Side-chain edits in an antibody Fv modelled against a bacterial protein-tyrosine-phosphatase

The binder covers a loop and the adjoining helix on a bacterial protein-tyrosine-phosphatase. This surface is rich in aspartate and glutamate, interspersed with hydrophobic side chains and accessible backbone groups. All structures and effects described here are computed, derived by comparing predicted interfaces, and none is measured.

Target sequence: MHLLFLCSQNKRRSLTAEKLFDGQNGHQARSAGTENNARIKLTPGLVGWADIIFCMEKKHVRRLKEKYSDIIADKTVICLNIPDDYSYMDDDLCELFESVVPEYL

Starting antibody Fv: VH: EVQLVQSGAEVKKPGASVKVSCKASGYIFTYYRIHWVRQAPGQGLEWIGGILPLSGSTIYRRKFQGRVTMTADTSTSTVYMELSSLRSEDTAVYYCARLSKTGSHYWGQGTLVTVSS VL: DVQVTQSPSSLSASVGDRVTITCRSSQSVIEEDGINSLSWYLHKPGKAPQLLIYEASNRASGVPDRFSGSGSGTDFTLTISSLQPEDFATYYCMQQKSYPFTFGQGTKVEIK

Here is the predicted structure of the unmutated complex.
Amino acid sequence: MHLLFLCSQNKRRSLTAEKLFDGQNGHQARSAGTENNARIKLTPGLVGWADIIFCMEKKHVRRLKEKYSDIIADKTVICLNIPDDYSYMDDDLCELFESVVPEYL
Amino acid sequence: EVQLVQSGAEVKKPGASVKVSCKASGYIFTYYRIHWVRQAPGQGLEWIGGILPLSGSTIYRRKFQGRVTMTADTSTSTVYMELSSLRSEDTAVYYCARLSKTGSHYWGQGTLVTVSS
Amino acid sequence: DVQVTQSPSSLSASVGDRVTITCRSSQSVIEEDGINSLSWYLHKPGKAPQLLIYEASNRASGVPDRFSGSGSGTDFTLTISSLQPEDFATYYCMQQKSYPFTFGQGTKVEIK
């Protein structure tokens, strides 16, 4: 499956998730940020590419729906409710993703 | 709004066990590791270990391995630390804490455990 | 394990003094993204530890700007630019790079 992970800046949470799941169990993972200054900004192409979109917070779900409602109409959108309290590749963050994300795959 | 509230002071004899509770509120309990830190009289802060409630995963400092057990009850949002085979040098204030690598650090009020014959 | 050593163990100072405390770790505390996982705490008897500085140099919310942290890798400094009456306490650095998390032995700042 094609997995897209979203947070605001794409520097910590969503980038960690991409690294953990890309190439695992036949999945491909990508990540992006909802904000203009993000490392990789979300595009219509990335949204269209995804089978499942994982948002870290409800505000990311709202931004996704505001800009891409037509593209996401038939896609699975999951809010993980993971706060911005972790460093990139934080061991606890990795354990959290590995415990939660597979439940939706 | 994040709060960690610990159980009250304990007095124990050598060889006994103590179980200290830490009730969490104001956040998603299962997503954050709760750490335990103690301070013996006249000593510095010492990390004991931590538990991630979502998975039950524990990490203990080697000197406590075999004497400490940490558990979590998700229905009550409470973490427990049990220390067995108590010695007088285990007399300390025990803190639970949520310690992110960022600026989100929260501490319980501390629990005095006194071990005396 | 990462050992963390503070200096000095104690010091006496007056209100208005500049205070400098150092922390040295036996191994680098730099994460993969270049961030230093080193925190500074203030601790008073009967109270929980209070975070002052995280990631070596970031002030925690509500911490006065007289507190600053600096350093990278293995060598870190906490500076109090002008000591206030409420700053007489014991200070600890803590590394969070790897388990077990380890604290420095503490620095007691006492009134002269």

Binder residues carry the prefix H: for the heavy chain or L: for the light chain, and residues without a prefix belong to the target. Numbering is sequential along each chain and follows no antibody scheme. Each candidate is made from the best design so far, called the template, and is compared with it.

In the starting model, the heavy chain supplies most of the interface. H:Tyr31 and H:Tyr32 of CDR-H1 lie along the target loop, while H:Arg33 pairs with Asp92 and Glu95 on the helix. CDR-H2 covers Glu95, Leu96 and Ser99, and CDR-H3 gathers around Asp85 and reaches Asp90. The light chain meets Tyr88 and Asp92.

The first candidate carries L:Y99K in CDR-L3, and in silico its affinity improves over the starting design. The tyrosine forms a hydrogen bond with Asp92, whereas the lysine forms a salt bridge with the same residue. A positive charge probably suits this acidic end of the helix better than a neutral hydroxyl does. This candidate becomes the template.

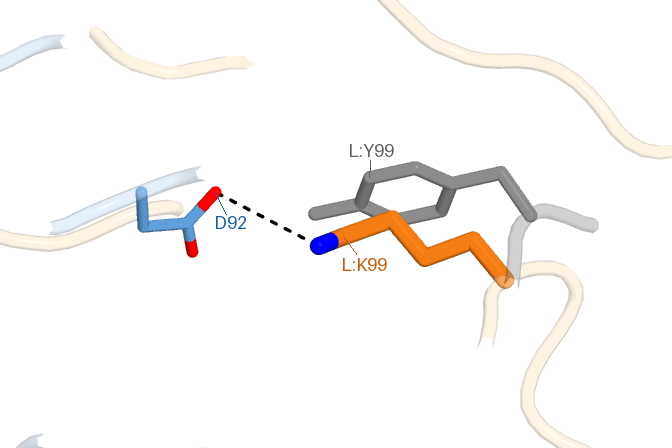
The L:Y99K edit beside Asp92, with the old side chain in gray, the new one in orange and the target in blue. These views use one predicted model apiece and draw its polar contacts as dashes; the text follows the consensus of the predictions, so the two can differ.

With L:I35E in CDR-L1, the predicted grip on the target loosens. The isoleucine only grazes Arg12, and the glutamate forms a salt bridge with it. Elsewhere, H:Arg98 and the backbone of H:Lys101 gain bonds to Asp85, while H:Tyr32 loses its packing there. The new ion pair may not repay the cost of stripping water from a carboxylate. The template is unchanged.

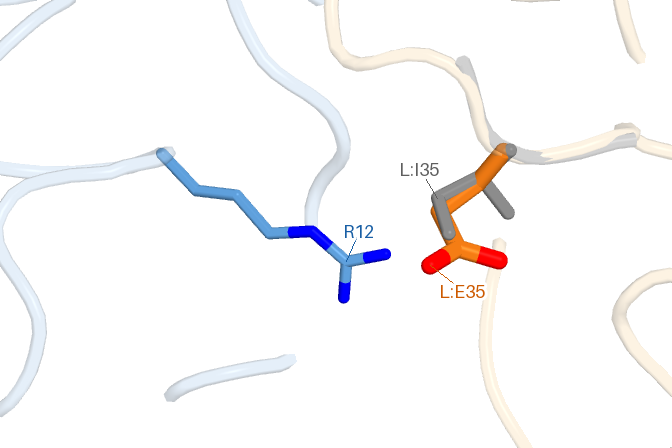
The L:I35E edit and target residue Arg12.

After H:R33N in CDR-H1, the computed affinity is far lower. The arginine rests against Asp92 and forms salt bridges with both Asp92 and Glu95. The asparagine candidate cannot be placed reliably on the target, so its contacts are unknown. A short, neutral amide is unlikely to replace a long cation at these carboxylates, and the arginine stays.

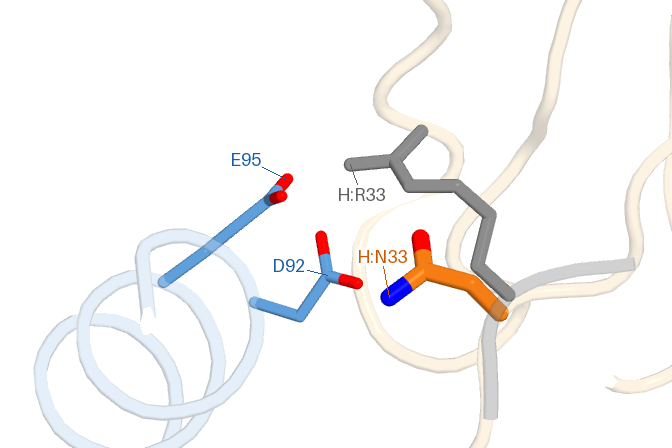
The H:R33N edit with Asp92 and Glu95.

For this binder, H:I28L is predicted to be binding-neutral. Isoleucine and leucine at this CDR-H1 position both make only marginal contact with Asn81. Moving a methyl branch at the edge of the interface apparently changes little, and the edit is not adopted.

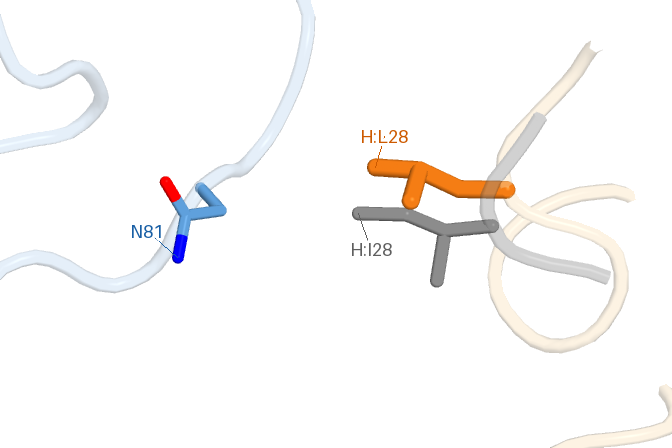
The H:I28L edit next to Asn81.

The modelled affinity of the H:K101Y candidate declines relative to the template. In CDR-H3, the lysine lies against Asp90 and forms a salt bridge with it. The tyrosine touches Ser87 and Asp90, its backbone hydrogen-bonds to that of Asp85, and H:Arg98 gains a salt bridge to Asp85. These additions bring no net benefit, perhaps because a bulky ring is a poor neighbor for Asp90. The lysine is retained.

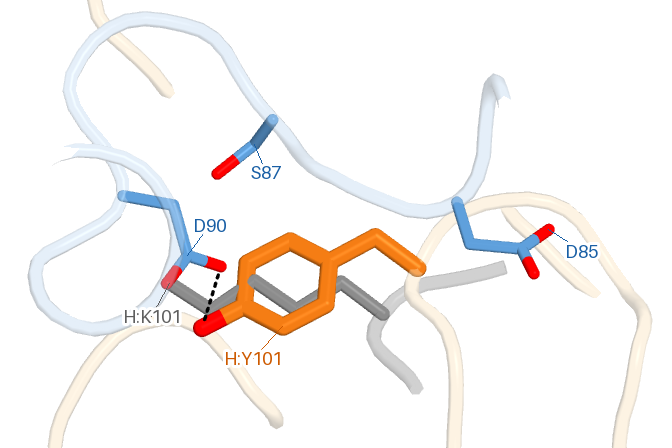
The H:K101Y edit with Asp85, Ser87 and Asp90.

The predicted grip of the L:I30D candidate neither tightens nor loosens. Neither residue at this CDR-L1 position keeps a lasting contact with the target. A salt bridge between L:Glu55 and Arg12 disappears without evident cost, which suggests that it contributes little. The template stays as it is.

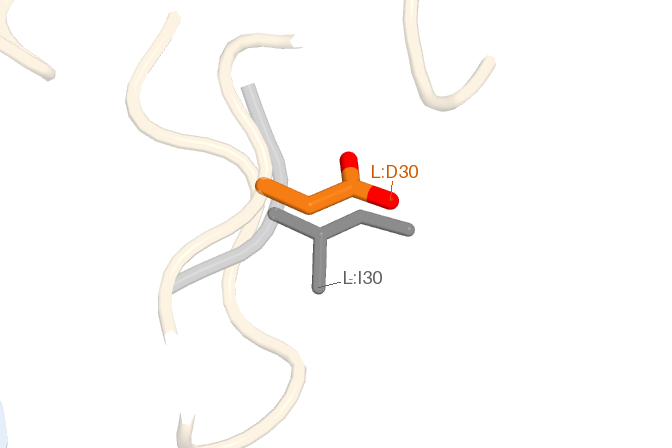
The L:I30D edit, with no target residue near enough to be drawn.

After L:I35Y, the expected affinity for the target is lower. The tyrosine settles against Arg12, which the isoleucine scarcely reaches. H:Tyr31 also gains contact with Val100, and H:Arg98 and the H:Lys101 backbone gain bonds to Asp85. These contacts do not explain the decline, but closer engagement of Arg12 from this position has now been unfavorable with both an acid and an aromatic ring. The isoleucine remains.

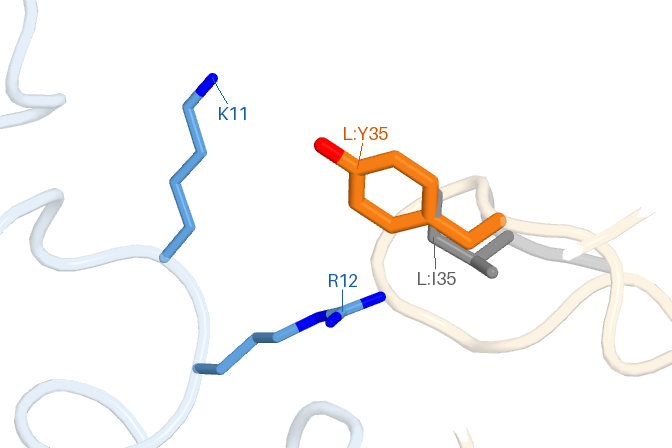
The L:I35Y edit with Lys11 and Arg12.

In the model, H:R33G hinders binding. Glycine has no side chain to reach Asp92 or Glu95, so the arginine's salt bridges vanish. The pairings of H:Lys101 with Asp90 and L:Asp33 with Arg12 are also lost, and a new one between L:Glu32 and Lys19 evidently does not compensate. The result again points to the arginine as an anchor on the helix, and the edit is dropped.

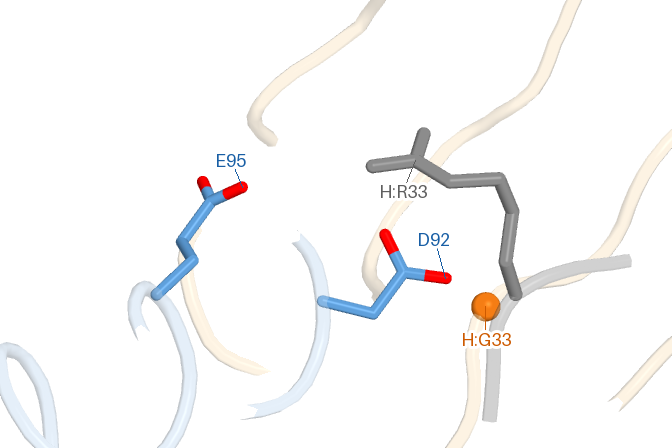
The H:R33G edit with Asp92 and Glu95.

In silico, the H:S100V candidate improves on the affinity of the template. Both serine and valine at this CDR-H3 position lie against Asp85. Elsewhere, H:Lys101 loses its close packing with Asp90 while keeping the salt bridge, H:Ser104 loses its hydrogen bond to Asp85, and L:Glu55 loses its salt bridge to Arg12. The contacts offer no clear reason for the gain, although a compact, branched side chain may fill the space better or steady the loop. The template now carries H:S100V/L:Y99K.

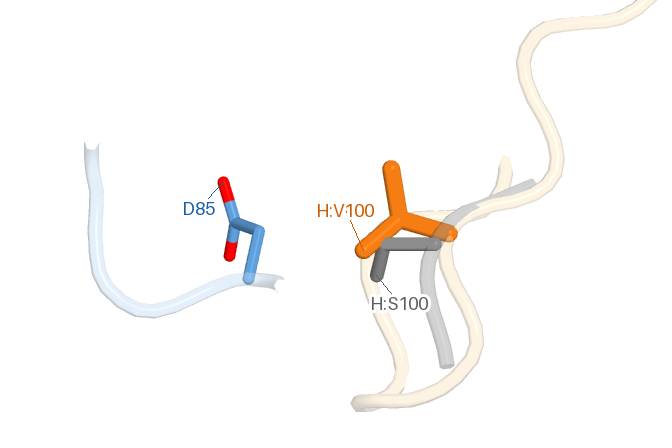
The H:S100V edit beside Asp85.

With H:K101S, the computed grip is about as firm as before. The serine gives up the salt bridge to Asp90 and hydrogen-bonds to Ser87. H:Tyr32 and H:Thr102 gain contact with Tyr86, and H:Thr102 also bonds to the Asp85 backbone. These changes may offset the lost ion pair, and they suggest that charge loss alone does not account for the earlier tyrosine result. The template keeps its lysine.

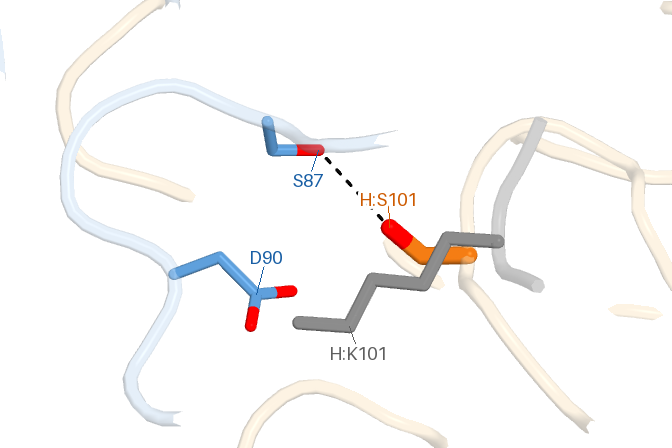
The H:K101S edit with Ser87 and Asp90.

After L:E31N in CDR-L1, the predicted affinity is essentially the same. The glutamate merely brushes Ser87, whereas the asparagine hydrogen-bonds to it. Such a bond may be worth little more than the bonds to water that it replaces. The edit is not carried forward.

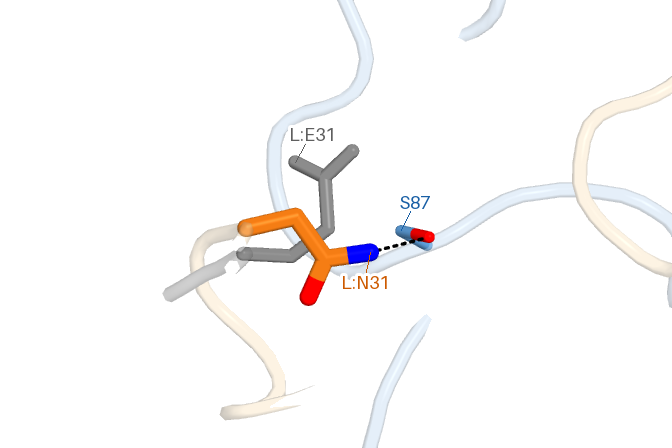
The L:E31N edit next to Ser87.

For this binder, L:E55Q in CDR-L2 has no clear effect on modelled binding. In the current template the glutamate is only just in touch with Arg12, and the glutamine makes no persistent contact. This fits the earlier sign that an acid here adds little, and the template is unchanged.

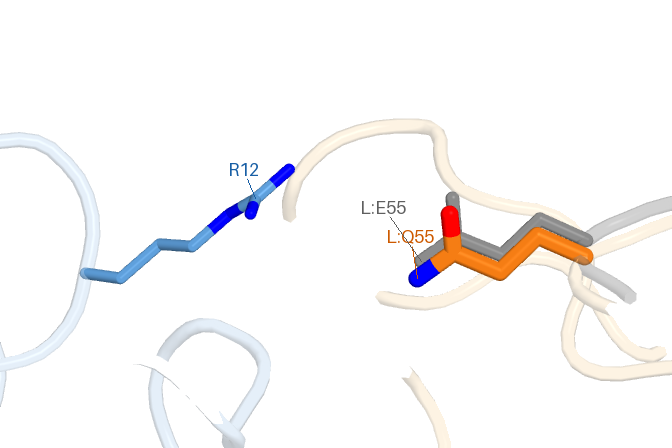
The L:E55Q edit and target residue Arg12.

The computed affinity of the H:Y31R candidate improves greatly over the template. The tyrosine hydrogen-bonds to the Leu80 backbone and lies against Asn81, Ile82 and Leu96. The arginine bonds to the backbones of both Leu80 and Asn81 and runs along Asn81 and Pro83, while its own backbone preserves the hydrogen bond to Tyr86. Nearby, H:Ile28 closes on Asn81 and H:Leu54 reaches Val100. A guanidinium group is well suited to donating hydrogen bonds to backbone carbonyls, and its charge complements the acidic surface, which together probably outweigh the lost hydrophobic contacts. The template becomes H:Y31R/H:S100V/L:Y99K.

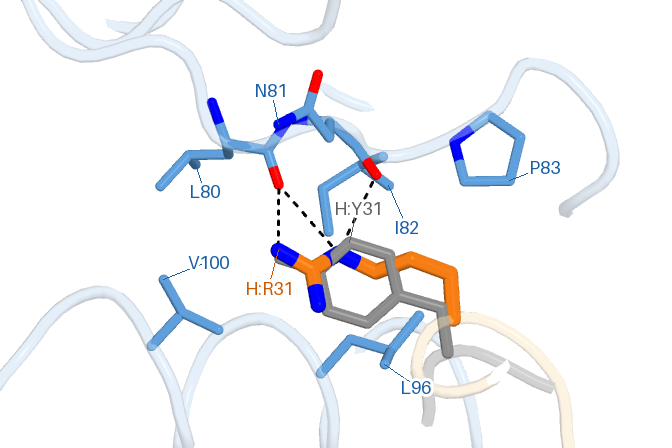
The H:Y31R edit with target residues Leu80, Asn81, Ile82, Pro83, Leu96 and Val100.

The expected grip of the H:I28N candidate is neither tighter nor looser. The isoleucine now rests against Asn81, and the asparagine retains only a glancing contact. That packing therefore seems dispensable, and is unlikely to be the main source of the gain from H:Y31R. The isoleucine stays in the template.

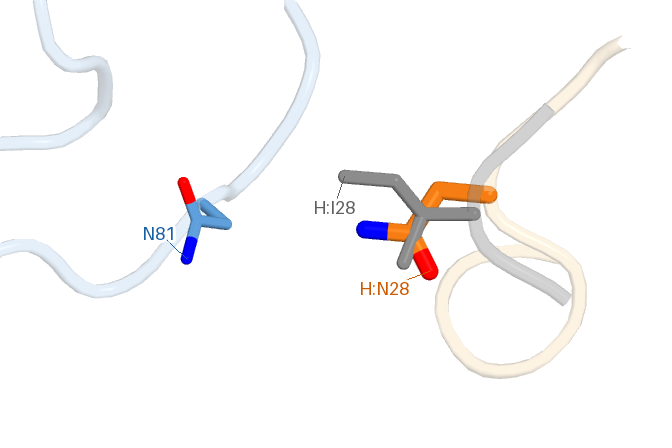
The H:I28N edit next to Asn81.

After H:V100W, the modelled affinity is lower. The tryptophan lies against Asp85, as the valine does, and adds a hydrogen bond to its backbone, so the contacts alone do not account for the loss. With valine ahead of both serine and tryptophan, this position appears to accept modest hydrophobic bulk but to accommodate a large ring poorly. The valine is kept.

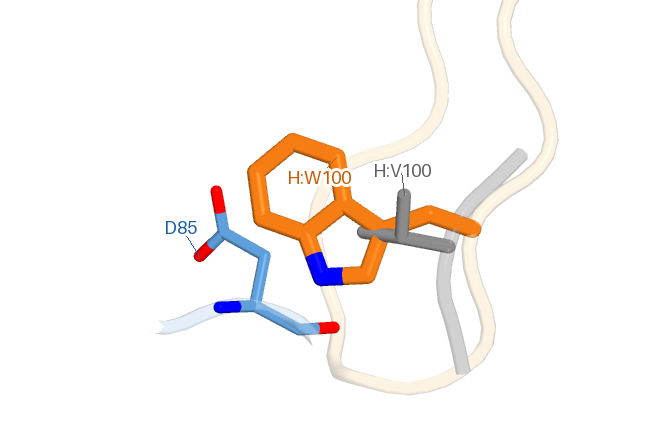
The H:V100W edit beside Asp85.

For this binder, H:R33K is predicted to hinder binding. The lysine reproduces the arginine's contact with Asp92 and its salt bridges to Asp92 and Glu95, but H:Leu54 loses touch with Leu96 and Val100. Positive charge alone thus seems insufficient. The reach and broad, planar tip of arginine may hold the heavy chain against the helix in a way that lysine, asparagine and glycine cannot. The edit is discarded.

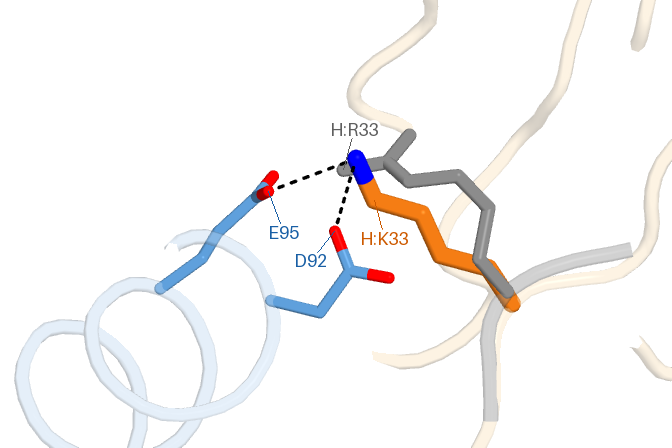
The H:R33K edit with Asp92 and Glu95.

In silico, the affinity of the H:S57K candidate is on par with the template. The serine in CDR-H2 hydrogen-bonds to Glu95, while the lysine leans on that residue without forming a salt bridge, and H:Leu54 loses its contact with Val100. Simply placing a cation near an acid is apparently not enough for a gain. The serine remains.

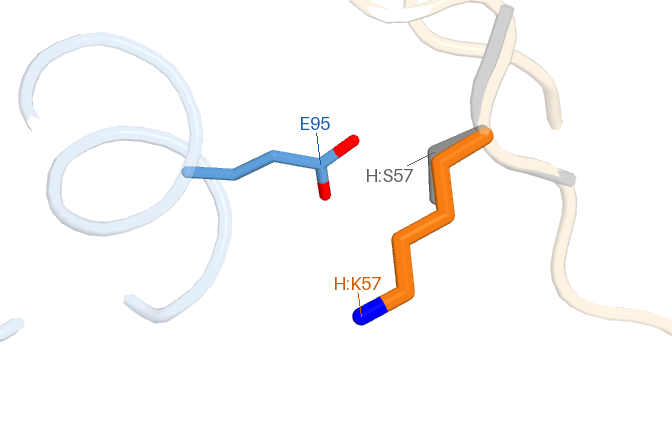
The H:S57K edit next to Glu95.

With H:L52N in CDR-H2, the predicted grip loosens sharply. The leucine lies across Glu95 and Leu96. The asparagine stays against Glu95 and hydrogen-bonds to it, but no longer touches Leu96. H:Leu54 also comes away from Leu96 and Val100, and H:Lys101 loses its salt bridge to Asp90, although H:Val100 gains contact with Tyr86. A polar amide probably disrupts the hydrophobic patch that seats this loop on the helix. The leucine is retained.

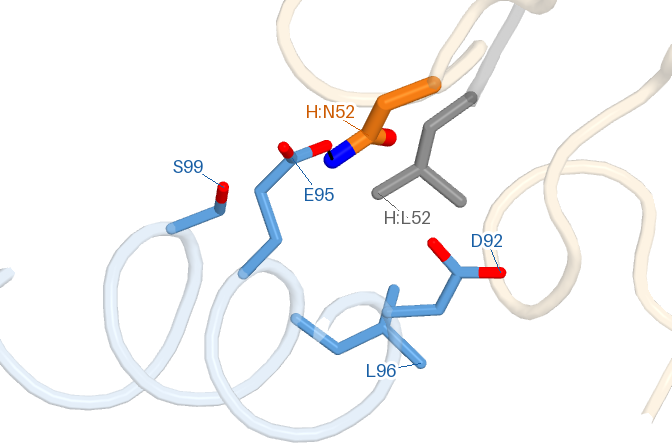
The H:L52N edit with Asp92, Glu95, Leu96 and Ser99.

The best design overall is H:Y31R/H:S100V/L:Y99K. Its interface is modelled with confidence, and its predicted binding is far stronger than that of the starting Fv.

Final sequence: VH: EVQLVQSGAEVKKPGASVKVSCKASGYIFTRYRIHWVRQAPGQGLEWIGGILPLSGSTIYRRKFQGRVTMTADTSTSTVYMELSSLRSEDTAVYYCARLVKTGSHYWGQGTLVTVSS VL: DVQVTQSPSSLSASVGDRVTITCRSSQSVIEEDGINSLSWYLHKPGKAPQLLIYEASNRASGVPDRFSGSGSGTDFTLTISSLQPEDFATYYCMQQKSKPFTFGQGTKVEIK

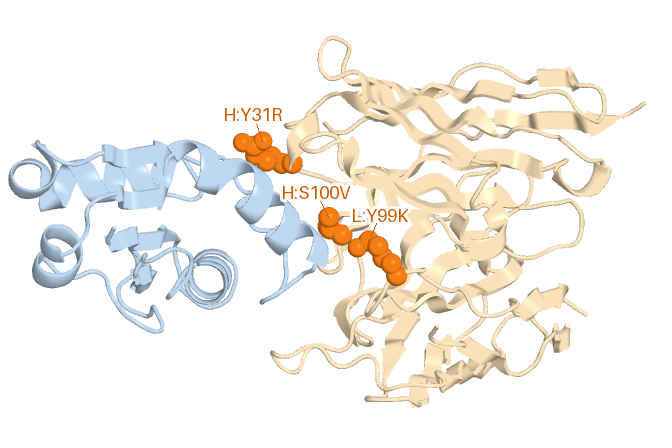
The whole final complex, with the target in pale blue, the binder in pale orange and the side chains that differ from the start as orange spheres.

Taken together, the predictions favor a binder that meets this acidic surface with positive side chains, each directed at a specific partner. Arginine at H:31 engages the backbone of Leu80 and Asn81, arginine at H:33 spans Asp92 and Glu95, and lysine at L:99 pairs with Asp92. They also favor hydrophobic cover on the helix, with leucine at H:52 against Leu96. H:Leu54 appears to share that role, although no edit tests it directly. Beside Asp85, a compact valine is the preferred residue among those tried at H:100.

The predictions disfavor replacing H:Arg33, even with lysine, and placing a polar amide at H:52. They also weigh against large aromatic rings at H:100 or H:101, and against glutamate or tyrosine at L:35, near Arg12. Positions H:28, H:57, L:30, L:31 and L:55 tolerate the edits tried without benefit, as H:101 tolerates serine. An added hydrogen bond or salt bridge is not in itself a sign of higher predicted affinity, and the favored designs keep both the charged anchors and the hydrophobic contact with the helix intact.